Reading an Antibody Interface on a Thiamine-Binding Domain Protein, One Candidate at a Time

His30 is the residue to notice on this target. It sits near the end of a helix, with Lys31 and Ser32 beside it and the loop Gly33, Tyr34 and Ser35 just beyond. The target is a thiamine-binding protein domain-containing protein from Sulfurospirillum, and the binder is an antibody Fv. Both the structures and the binding changes described here are a model's computed predictions; nothing was measured.

Target sequence: MSVLMEFSMFPLEGEGSISADVARIVEMVHKSGYSYKLTPMSTVVETPTMSEALKLVEEAYALLEACGRVYACLKFDIRANREDGMHQKIESVQNKLDCLITI

The prefixes H: and L: mark the binder's heavy and light chains, and residues without a prefix belong to the target. Numbering simply counts along each chain, not by an antibody scheme.

Starting binder, heavy then light chain: VH: EVQLQQSGTVLARPGTSVKMSCKASGYTFTIYSMHWVKQRPGQGLEWIGSINPYRGITNYKQKFKGKAKLTAVTSASTAYMEVNSLTNEDSAVYYCTRLPFFGDEAYWGQGTLVTVSA VL: DIQMTQTTSSLSASLGDRVTIGCRASQDIKKSVNWYQQKPDGAVRLLIYYSSRLSSGVPSRFSGSGSGTHFSLTISNLEQEDIGTYFCHQDFRTTDTFGSGTKLEIK

Backbone model:
């Protein structure tokens, strides 16, 4: 099972630094041991199960609990019998192109 | 350019404490955790602990709980480590380091030599 | 605290050789292992992160592998500049741990 989650979460209100709050979420994802990648808009994480992906979302919100108002976007691509979906998806597009794409 | 500048060599007596500093530049201090690492002469690297300077959250290796205290002053972009109840086993080089966050570089201070002798 | 064991404390090898350095974790840490080289002068350099990903600017003759509890660093086509001590490092969850190190010498 491969659950590829793209998510972003950040405070809309509060006294803190948005960049520092987002960095804490990314550090939590880093320490989780799951494969992940930062994009300019979001964090992409791959977990073996949906439950593990949702646990990361819950942990991310817990880091922002004091912020009053939090905005989040979550997207999922879920496939059985898939490994390293994060890189396989990019490689599949690259193999169909005549040029090297930036990743 | 990221730089971690550590305080100078310390000669200390057993039973005393030492507080050393690590001044960071070239990046936003509050975004990254700062880590501290001990290396005795001729020996390997030993992780002591880390501090998130934004909220002061610390994590310590079990053997250093109560032995080392990590703090940070965000307005000065400076992290500190205090080591108490010094013994000969505390004689080492102590590094501050910004360990990999996401595939990025690791940055190490030049080290602070602490020598504990009677 | 998670223990990281490097059973080989030193290696001696010839230029052009392939060497493999092992590291074992006391519990499942997924792929949360990084590898560092410490030069004889004390300078420390990141080589591999997340078990198998090559750090920027590191020659491709370095590679890493492993997941769970068993990890390895491989240096192919050994060069004189590869002299130093190699450490595995786990950064899983709240605490970090370095292995005891493997000293590499060129004979």
């Amino acid at each position: 099972m491969s659950v590829l989650m793209e998510f972003s979460m950040f405070p809309l209100e509060g006294e803190g630094s948005i960049s520092a709050d987002v960095a804490r979420i990314v550090e939590m994802v880093h320490k989780s041991g799951y494969s992940y990648k930062l994009t300019p808009m979001s964090t992409v994480v791959e977990t073996p199960t949906m439950s593990e992906a949702l646990k990361l979302v819950e942990e991310a919100y817990a880091l922002l609990e004091a912020c009053g108002r939090v905005y989040a976007c979550l997207k999922f691509d879920i496939r059985a019998n898939r490994e390293d979906g994060m890189h396989q998806k990019i490689e599949s597009v690259q193999n169909k192109l005549d040029c090297l794409i930036t990743i | 350019e990221v730089q971690l500048q550590q305080s100078g060599t310390v000669l200390a007596r057993p039973g005393t404490s030492v507080k050393m500093s690590c001044k960071a530049s070239g990046y936003t201090f509050t975004i990254y955790s700062m880590h501290w690492v001990k290396q005795r002469p001729g020996q390997g690297l030993e992780w002591i602990g880390s501090i998130n300077p934004y909220r002061g959250i610390t994590n310590y290796k079990q053997k250093f709980k109560g032995k080392a205290k990590l703090t940070a002053v965000t307005s000065a972009s400076t992290a500190y480590m205090e080591v108490n109840s010094l013994t000969n086993e505390d004689s080492a080089v102590y590094y501050c380091t910004r360990l990999p966050f996401f595939g990025d570089e690791a940055y190490w201070g030049q080290g602070t030599l602490v020598t504990v002798s009677a | 605290d998670i223990q990281m064991t490097q059973t080989t404390s030193s290696l001696s090898a010839s230029l052009g050789d392939r060497v493999t350095i092992g590291c074992r974790a006391s519990q499942d840490i997924k792929k949360s292992v990084n590898w560092y080289q410490q030069k004889p002068d004390g300078a420390v350099r990141l080589l591999i992160y997340y078990s198998s990903r090559l750090s920027s600017g590191v020659p491709s003759r370095f590679s890493g592998s492993g997941s769970g509890t068993h990890f390895s660093l491989t240096i192919s086509n050994l060069e004189q500049e590869d002299i130093g001590t190699y450490f595995c490092h786990q950064d899983f969850r709240t605490t970090d741990t370095f292995g005891s190190g493997t000293k590499l010498e060129i004979k």

In the starting model, H:Tyr54 covers Gly16, Ser17, Ala20 and Asp21, while H:Phe101 packs on Ala23, Val26 and Glu27. The light chain handles the far side: L:Asp91 hydrogen-bonds to His30, and L:Asp96 forms a salt bridge with Lys31. Each candidate below is compared with the parent sequence, meaning the best design so far.

1. Here's the takeaway for H:Pro100→Phe + L:Lys30→Arg + L:Tyr50→Met, in CDR-H3, CDR-L1 and CDR-L2: binding is predicted to improve. H:Pro100 only grazes His30, whereas H:Phe100 packs against it. L:Arg30 keeps the old contacts with Gly33 and Tyr34, and adds hydrogen bonds to Tyr34 and the backbone of Ser32, plus a salt bridge with Glu52. L:Met50 gives up L:Tyr50's hydrogen bonds to the backbone of Gly33 and Ser35, and packs on Ser35 and Tyr36. The added aromatic surface and charge pairing probably help, but the three mutations can't be separated. All three join the parent sequence.

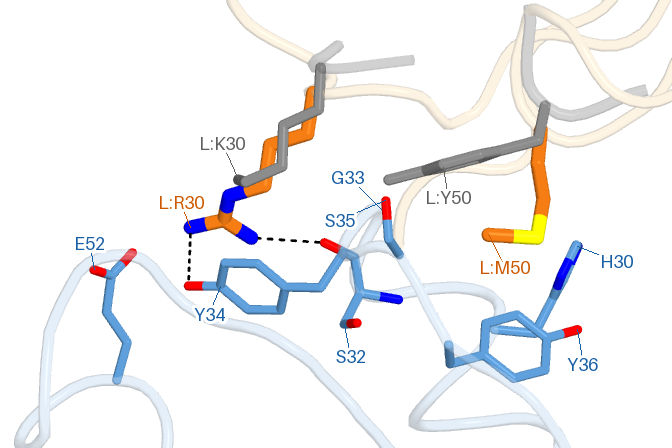
L:Tyr50→Met and L:Lys30→Arg, with the old side chains in gray, the new ones in orange and target residues including Tyr34, Tyr36 and Glu52 in blue. Here and below, any dashes link polar atoms that lie close in one sampled model; only those that persist from model to model count as bonds in the text.

2. After H:Asn52→Gln + H:Phe100→Tyr, in CDR-H2 and CDR-H3, the binder is predicted to show a large loss in affinity relative to the parent sequence. H:Asn52 had packed on Arg24 and H:Phe100 on His30. The model finds no trustworthy placement for either replacement, so their new contacts can't be read. One possible factor is that tyrosine brings a polar hydroxyl to a spot where phenylalanine was making nonpolar contact. The parent sequence stays.

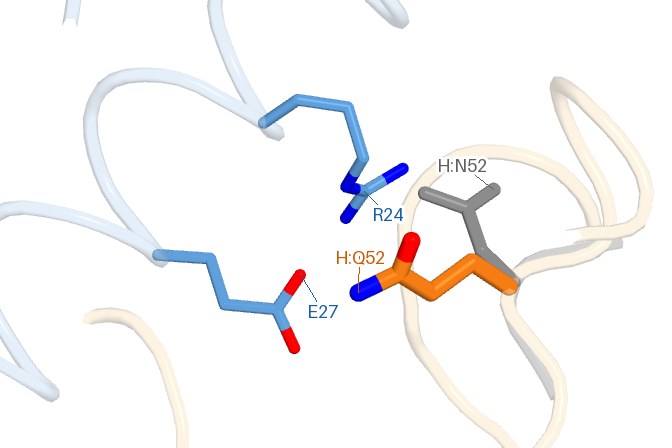
H:Asn52→Gln laid onto the earlier design's pose, near target Arg24 and Glu27.

3. In the model, H:Ile31→Glu + H:Asn52→Asp, in CDR-H1 and CDR-H2, renders the binder no more or less sticky toward the target. H:Ile31 packs on Ala23; H:Glu31 instead packs on Ser19 and hydrogen-bonds to it. H:Asp52 turns a packing contact with Arg24 into a salt bridge. The new polar contacts may roughly pay for the lost nonpolar one. Neither mutation is carried forward.

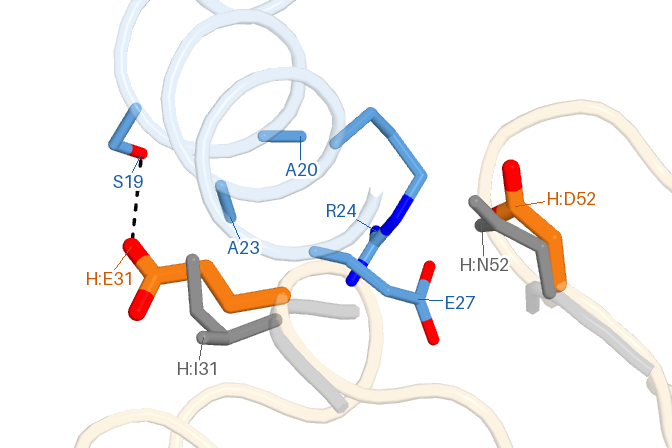
H:Ile31→Glu and H:Asn52→Asp, with target Ser19, Ala23 and Arg24 among the residues drawn.

4. Here's the takeaway for L:Ser32→Ala, in CDR-L1: binding is predicted to improve. L:Ser32 hydrogen-bonds to the backbone of Gly33, and L:Ala32 merely grazes that residue. On contacts alone this looks like a loss, so they don't explain the gain. Perhaps the serine's polar group costs more to bury than its hydrogen bond returns. The alanine joins the parent sequence.

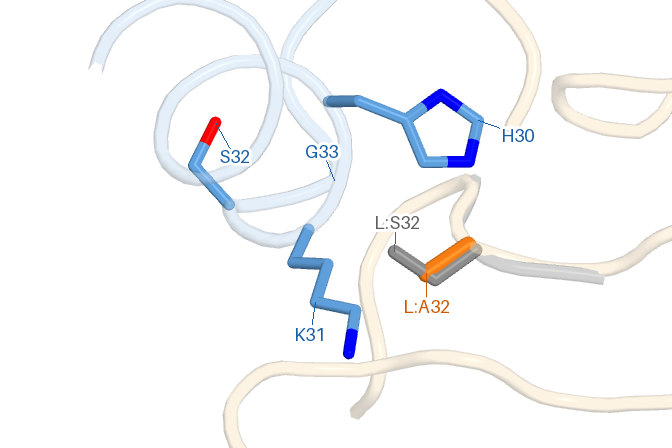
L:Ser32→Ala beside target His30, Lys31, Ser32 and Gly33.

5. After H:Thr30→Ile + H:Tyr54→Arg, in CDR-H1 and CDR-H2, the binder is predicted to show a large loss in affinity relative to the parent sequence. H:Thr30 had only brushed Ala20, but H:Tyr54 packed on Gly16, Ser17, Ala20 and Asp21 and hydrogen-bonded to the backbone of Ser17. Neither new side chain is placed with confidence. Arginine lacks tyrosine's aromatic ring, which may matter over such small residues, though the pair can't be untangled here. Both are dropped.

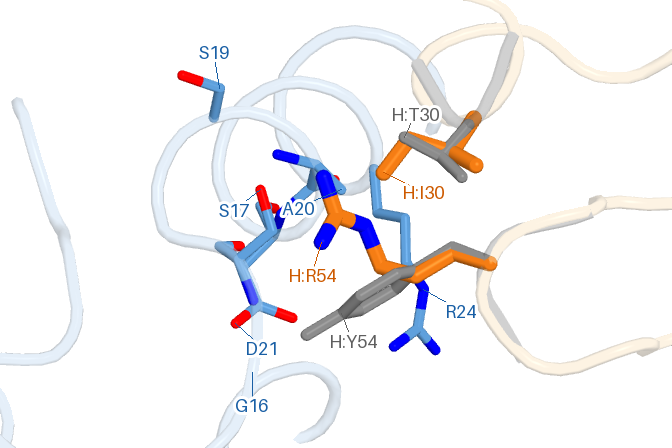
H:Tyr54→Arg and H:Thr30→Ile laid onto the earlier design's pose, near target Gly16, Ser17, Ala20 and Asp21.

6. In the model, H:Ile31→Asp + H:Phe102→Glu, in CDR-H1 and CDR-H3, renders the binder stickier toward the target. H:Asp31 keeps the packing on Ala23, adds packing on Ser19, and hydrogen-bonds to Ser19 and the backbone of Ala20. H:Phe102 had packed on Val26, Glu27 and Leu38. H:Glu102 packs on Tyr36 and Lys37 instead, its side chain hydrogen-bonds to the backbone of Leu38, and its own backbone bonds to Tyr36. A negative charge plausibly suits the neighborhood of Lys37, but the two mutations share the credit. Both join the parent sequence.

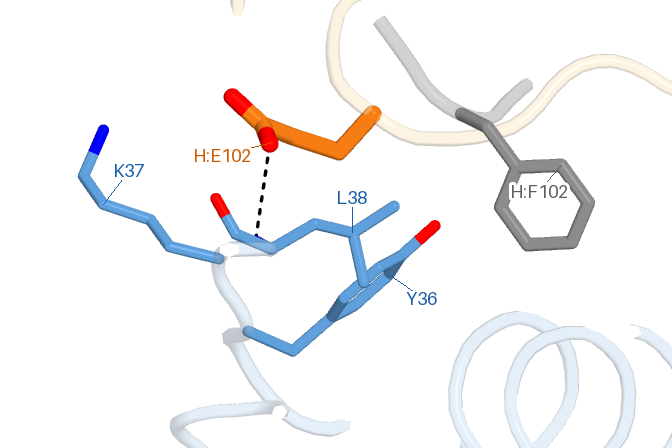
H:Phe102→Glu, with the old binder laid onto the new pose, near target Tyr36, Lys37 and Leu38.

7. Here's the takeaway for H:Phe100→His, in CDR-H3: binding is predicted to deteriorate sharply. H:Phe100 packs on His30, while H:His100 scarcely reaches it. H:Leu99 also loses its packing on Glu27. L:Met50 and L:Asp91 gain contacts with Ser35 and His30, apparently without making up the difference. Histidine's ring is smaller and more polar, which likely weakens the nonpolar contact. The phenylalanine stays.

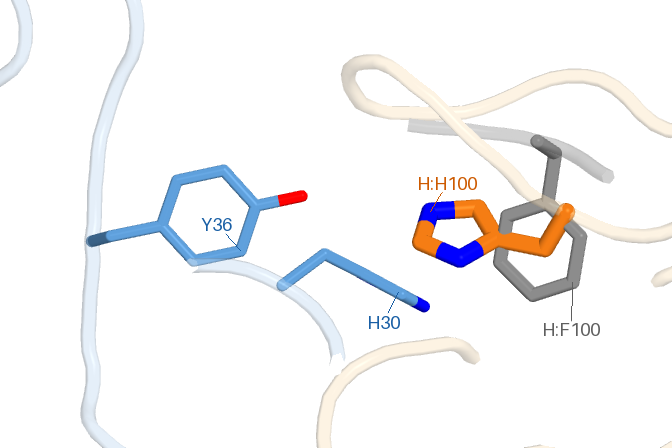
H:Phe100→His, with target His30 and Tyr36.

8. After H:Phe100→Ile + H:Phe101→Gly + L:Asp91→Glu, in CDR-H3 and CDR-L3, the binder is predicted to show a large loss in affinity relative to the parent sequence. H:Ile100 still packs on His30, and L:Glu91 keeps the hydrogen bond to His30 while adding packing. H:Phe101, however, had covered Val26, Glu27 and His30, and H:Gly101 has only a faint contact with Tyr36. With no side chain, glycine can't replace that surface, a likely contributor among three simultaneous mutations. None is kept.

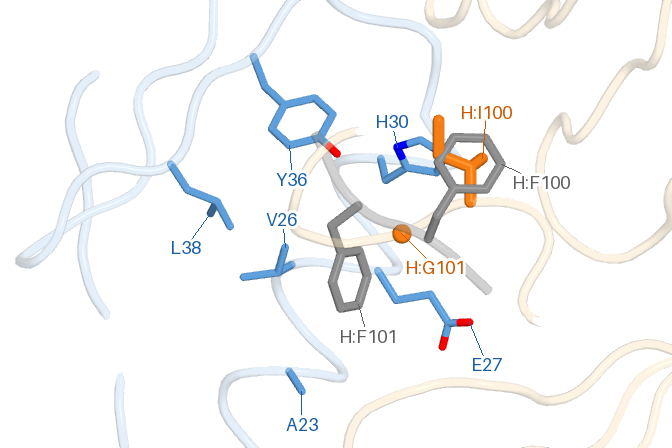
H:Phe101→Gly and H:Phe100→Ile, with target Val26, Glu27, His30 and Tyr36 among the residues drawn.

9. In the model, L:Arg93→Lys, in CDR-L3, renders the binder far less sticky toward the target. Locally almost nothing changes: the residue's backbone hydrogen bonds to Lys31 survive. The losses are on the heavy chain, where H:Leu99 no longer packs on Glu27 and H:Phe101 leaves Val26 and Glu27. Both side chains are positively charged, so charge alone doesn't explain the drop, and the contacts don't show how the effect travels. The arginine stays.

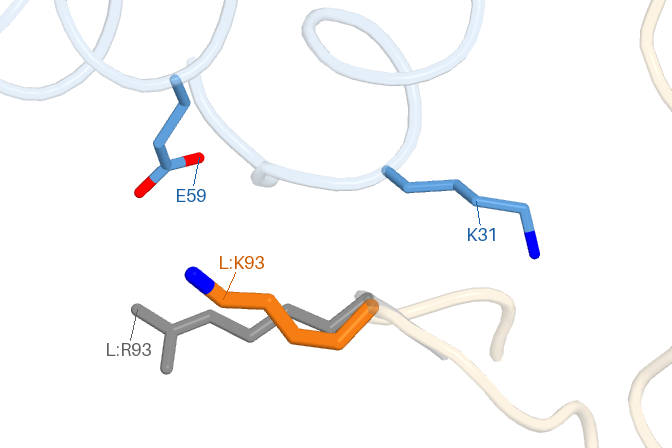
L:Arg93→Lys, with target Lys31 and Glu59.

10. Here's the takeaway for H:Thr30→Ile + L:Arg93→Lys, in CDR-H1 and CDR-L3: binding is predicted to deteriorate. H:Thr30 barely meets Ala20, whereas H:Ile30 packs on it, and H:Tyr54 regains packing on Asp21. L:Lys93 retains one backbone-to-backbone hydrogen bond with Lys31 but loses the other backbone contact. That loss may outweigh the extra packing, though the evidence is thin. Neither mutation is kept.

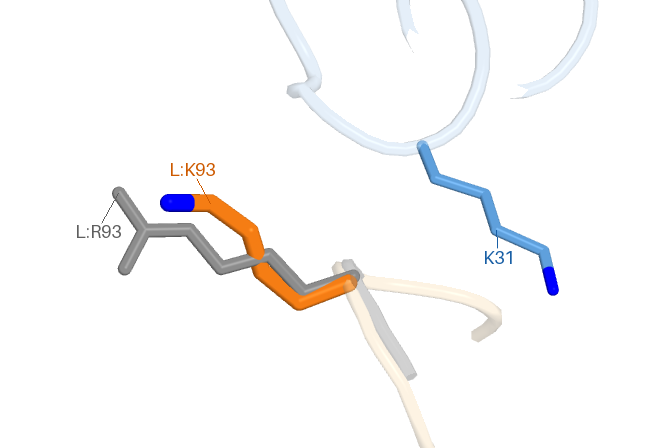
L:Arg93→Lys, in the candidate that also carries H:Thr30→Ile, with target Lys31.

11. After H:Thr30→Ile alone, in CDR-H1, the binder is predicted to show a loss in affinity relative to the parent sequence. Again the isoleucine packs on Ala20, and H:Tyr54 both packs on and hydrogen-bonds to Asp21. In exchange, H:Leu99 loses Glu27, H:Phe101 loses His30, and H:Glu102 loses its backbone hydrogen bond to Tyr36. More nonpolar surface at the edge seems not to repay those CDR-H3 losses. The threonine stays.

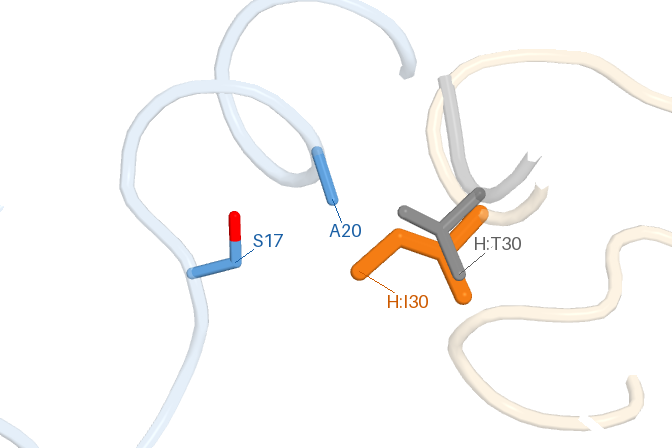
H:Thr30→Ile, with target Ser17 and Ala20.

12. In the model, H:Thr28→Asp + L:Arg93→Lys, in CDR-H1 and CDR-L3, renders the binder far less sticky toward the target. Position H:28 has no steady target contact before or after. L:Lys93 keeps only its backbone-to-backbone hydrogen bond with Lys31. H:Glu102 drops its contacts with Tyr36 and packs on Leu38, while H:Leu99 loses Glu27. The disturbed CDR-H3 contacts fit the result, but don't say which mutation is responsible. Both are dropped.

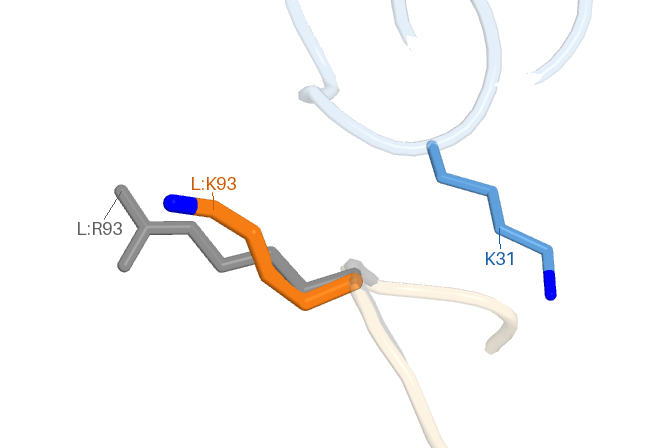
L:Arg93→Lys, in the candidate that also carries H:Thr28→Asp, with target Lys31.

13. Here's the takeaway for H:Ile57→Thr, in CDR-H2: binding is predicted to deteriorate. H:Ile57 just touches Arg24, and H:Thr57 has no steady contact. Threonine is more polar and offers less nonpolar surface, which may contribute, but so slight a contact hardly accounts for the whole result. The isoleucine stays.

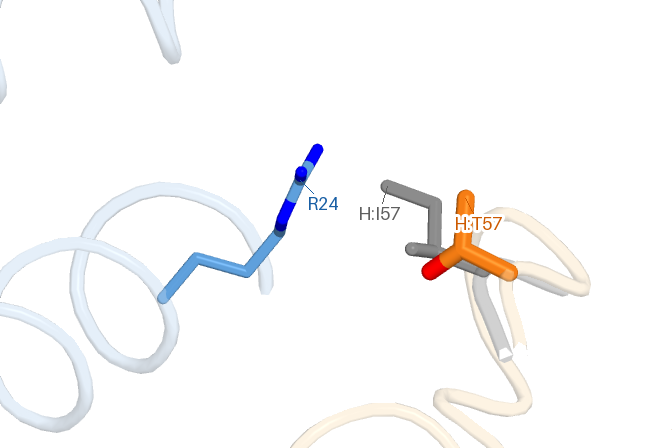
H:Ile57→Thr, with target Arg24.

14. After H:Thr30→Ile + L:Val33→Ala + L:Arg93→Lys, in CDR-H1, CDR-L1 and CDR-L3, the binder is predicted to show parity in affinity with the parent sequence. H:Ile30 packs on Ala20, H:Tyr54 packs on Asp21, and L:Lys93 keeps both backbone interactions with Lys31. H:Phe101 loses His30. Position L:33 has no steady target contact either way, so the contacts don't explain why this trio holds level. The parent sequence stays.

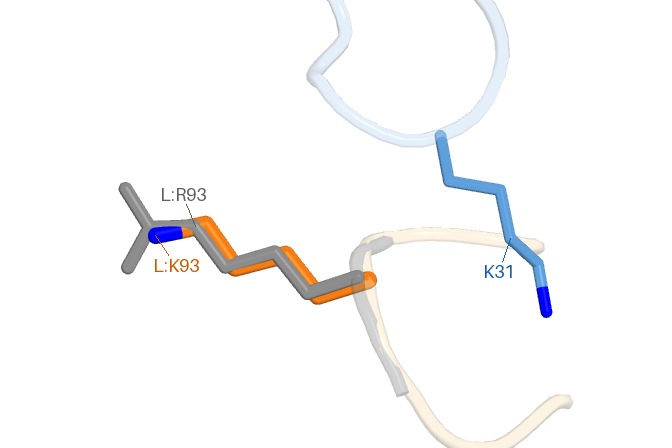
L:Arg93→Lys, in the candidate that also carries H:Thr30→Ile and L:Val33→Ala, with target Lys31.

15. In the model, H:Phe101→Val + L:Lys31→His + L:Thr94→Asp, in CDR-H3, CDR-L1 and CDR-L3, renders the binder less sticky toward the target. H:Val101 holds Glu27 and gains a backbone hydrogen bond to Tyr36, but no longer packs on Val26 or His30. L:His31 adds a hydrogen bond to the backbone of Gly33, while L:Asp94 loses a faint touch on Lys31. Valine's smaller, non-aromatic side chain probably covers less, though the blame can't be assigned. None is kept.

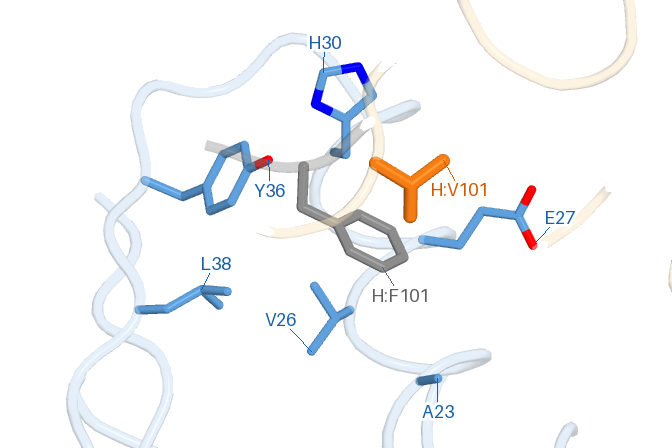
H:Phe101→Val, with target Val26, Glu27, His30 and Tyr36 among the residues drawn.

16. Here's the takeaway for H:Asn52→Asp, in CDR-H2: binding is predicted to deteriorate. H:Asn52 lightly touches Arg24 and Glu27; H:Asp52 packs on Arg24 and forms a salt bridge with it. H:Leu99 loses Glu27. The new charge pair looks favorable, so the contacts don't explain the decline, although a negative charge near Glu27 may offset some of the benefit. The asparagine stays.

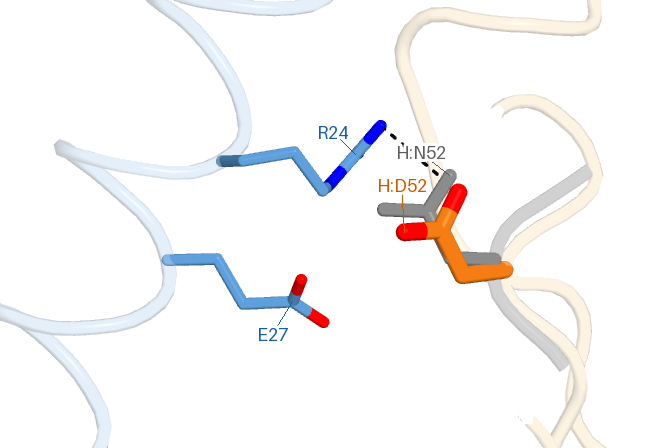
H:Asn52→Asp, with target Arg24 and Glu27.

The overall best is therefore the sixth candidate, which combines H:Ile31→Asp, H:Pro100→Phe, H:Phe102→Glu, L:Lys30→Arg, L:Ser32→Ala and L:Tyr50→Met. Its predicted binding is far better than the starting design's.

Final binder, heavy then light chain: VH: EVQLQQSGTVLARPGTSVKMSCKASGYTFTDYSMHWVKQRPGQGLEWIGSINPYRGITNYKQKFKGKAKLTAVTSASTAYMEVNSLTNEDSAVYYCTRLFFEGDEAYWGQGTLVTVSA VL: DIQMTQTTSSLSASLGDRVTIGCRASQDIRKAVNWYQQKPDGAVRLLIYMSSRLSSGVPSRFSGSGSGTHFSLTISNLEQEDIGTYFCHQDFRTTDTFGSGTKLEIK

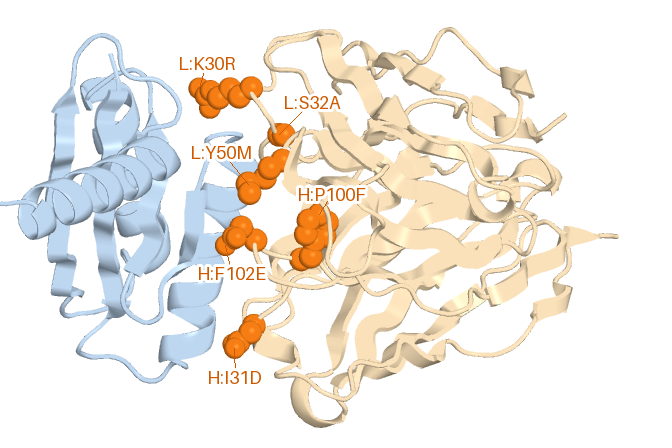
The whole final complex, with the target in pale blue, the binder in pale orange and the side chains that differ from the start as orange spheres.

What does this target want from a binder? The predictions favor a nonpolar aromatic at H:100 against His30: histidine alone costs a lot there, and tyrosine and isoleucine appear only in candidates that fall far behind. They also favor keeping phenylalanine at H:101 over Val26, Glu27 and His30, though its smaller replacements were never tested alone. H:Tyr54 looks worth keeping over Gly16, Ser17 and Ala20, with the same caution.

Around these, small polar or acidic groups seem to suit the edges. Aspartate at H:31 can reach Ser19 and Ala20, and glutamate at H:102 can sit by Lys37, but they arrived together. Arginine at L:30 and methionine at L:50 likewise share their credit. Alanine at L:32 has the clearest support, having been tested alone.

The predictions advise against isoleucine at H:30, threonine at H:57, aspartate at H:52 and lysine at L:93 as single changes to the final design. Some combinations soften these penalties, so they are tendencies, not rules. The broader lesson is that an added contact, even a salt bridge, is no guarantee of better predicted binding, especially when CDR-H3 loses its hold elsewhere.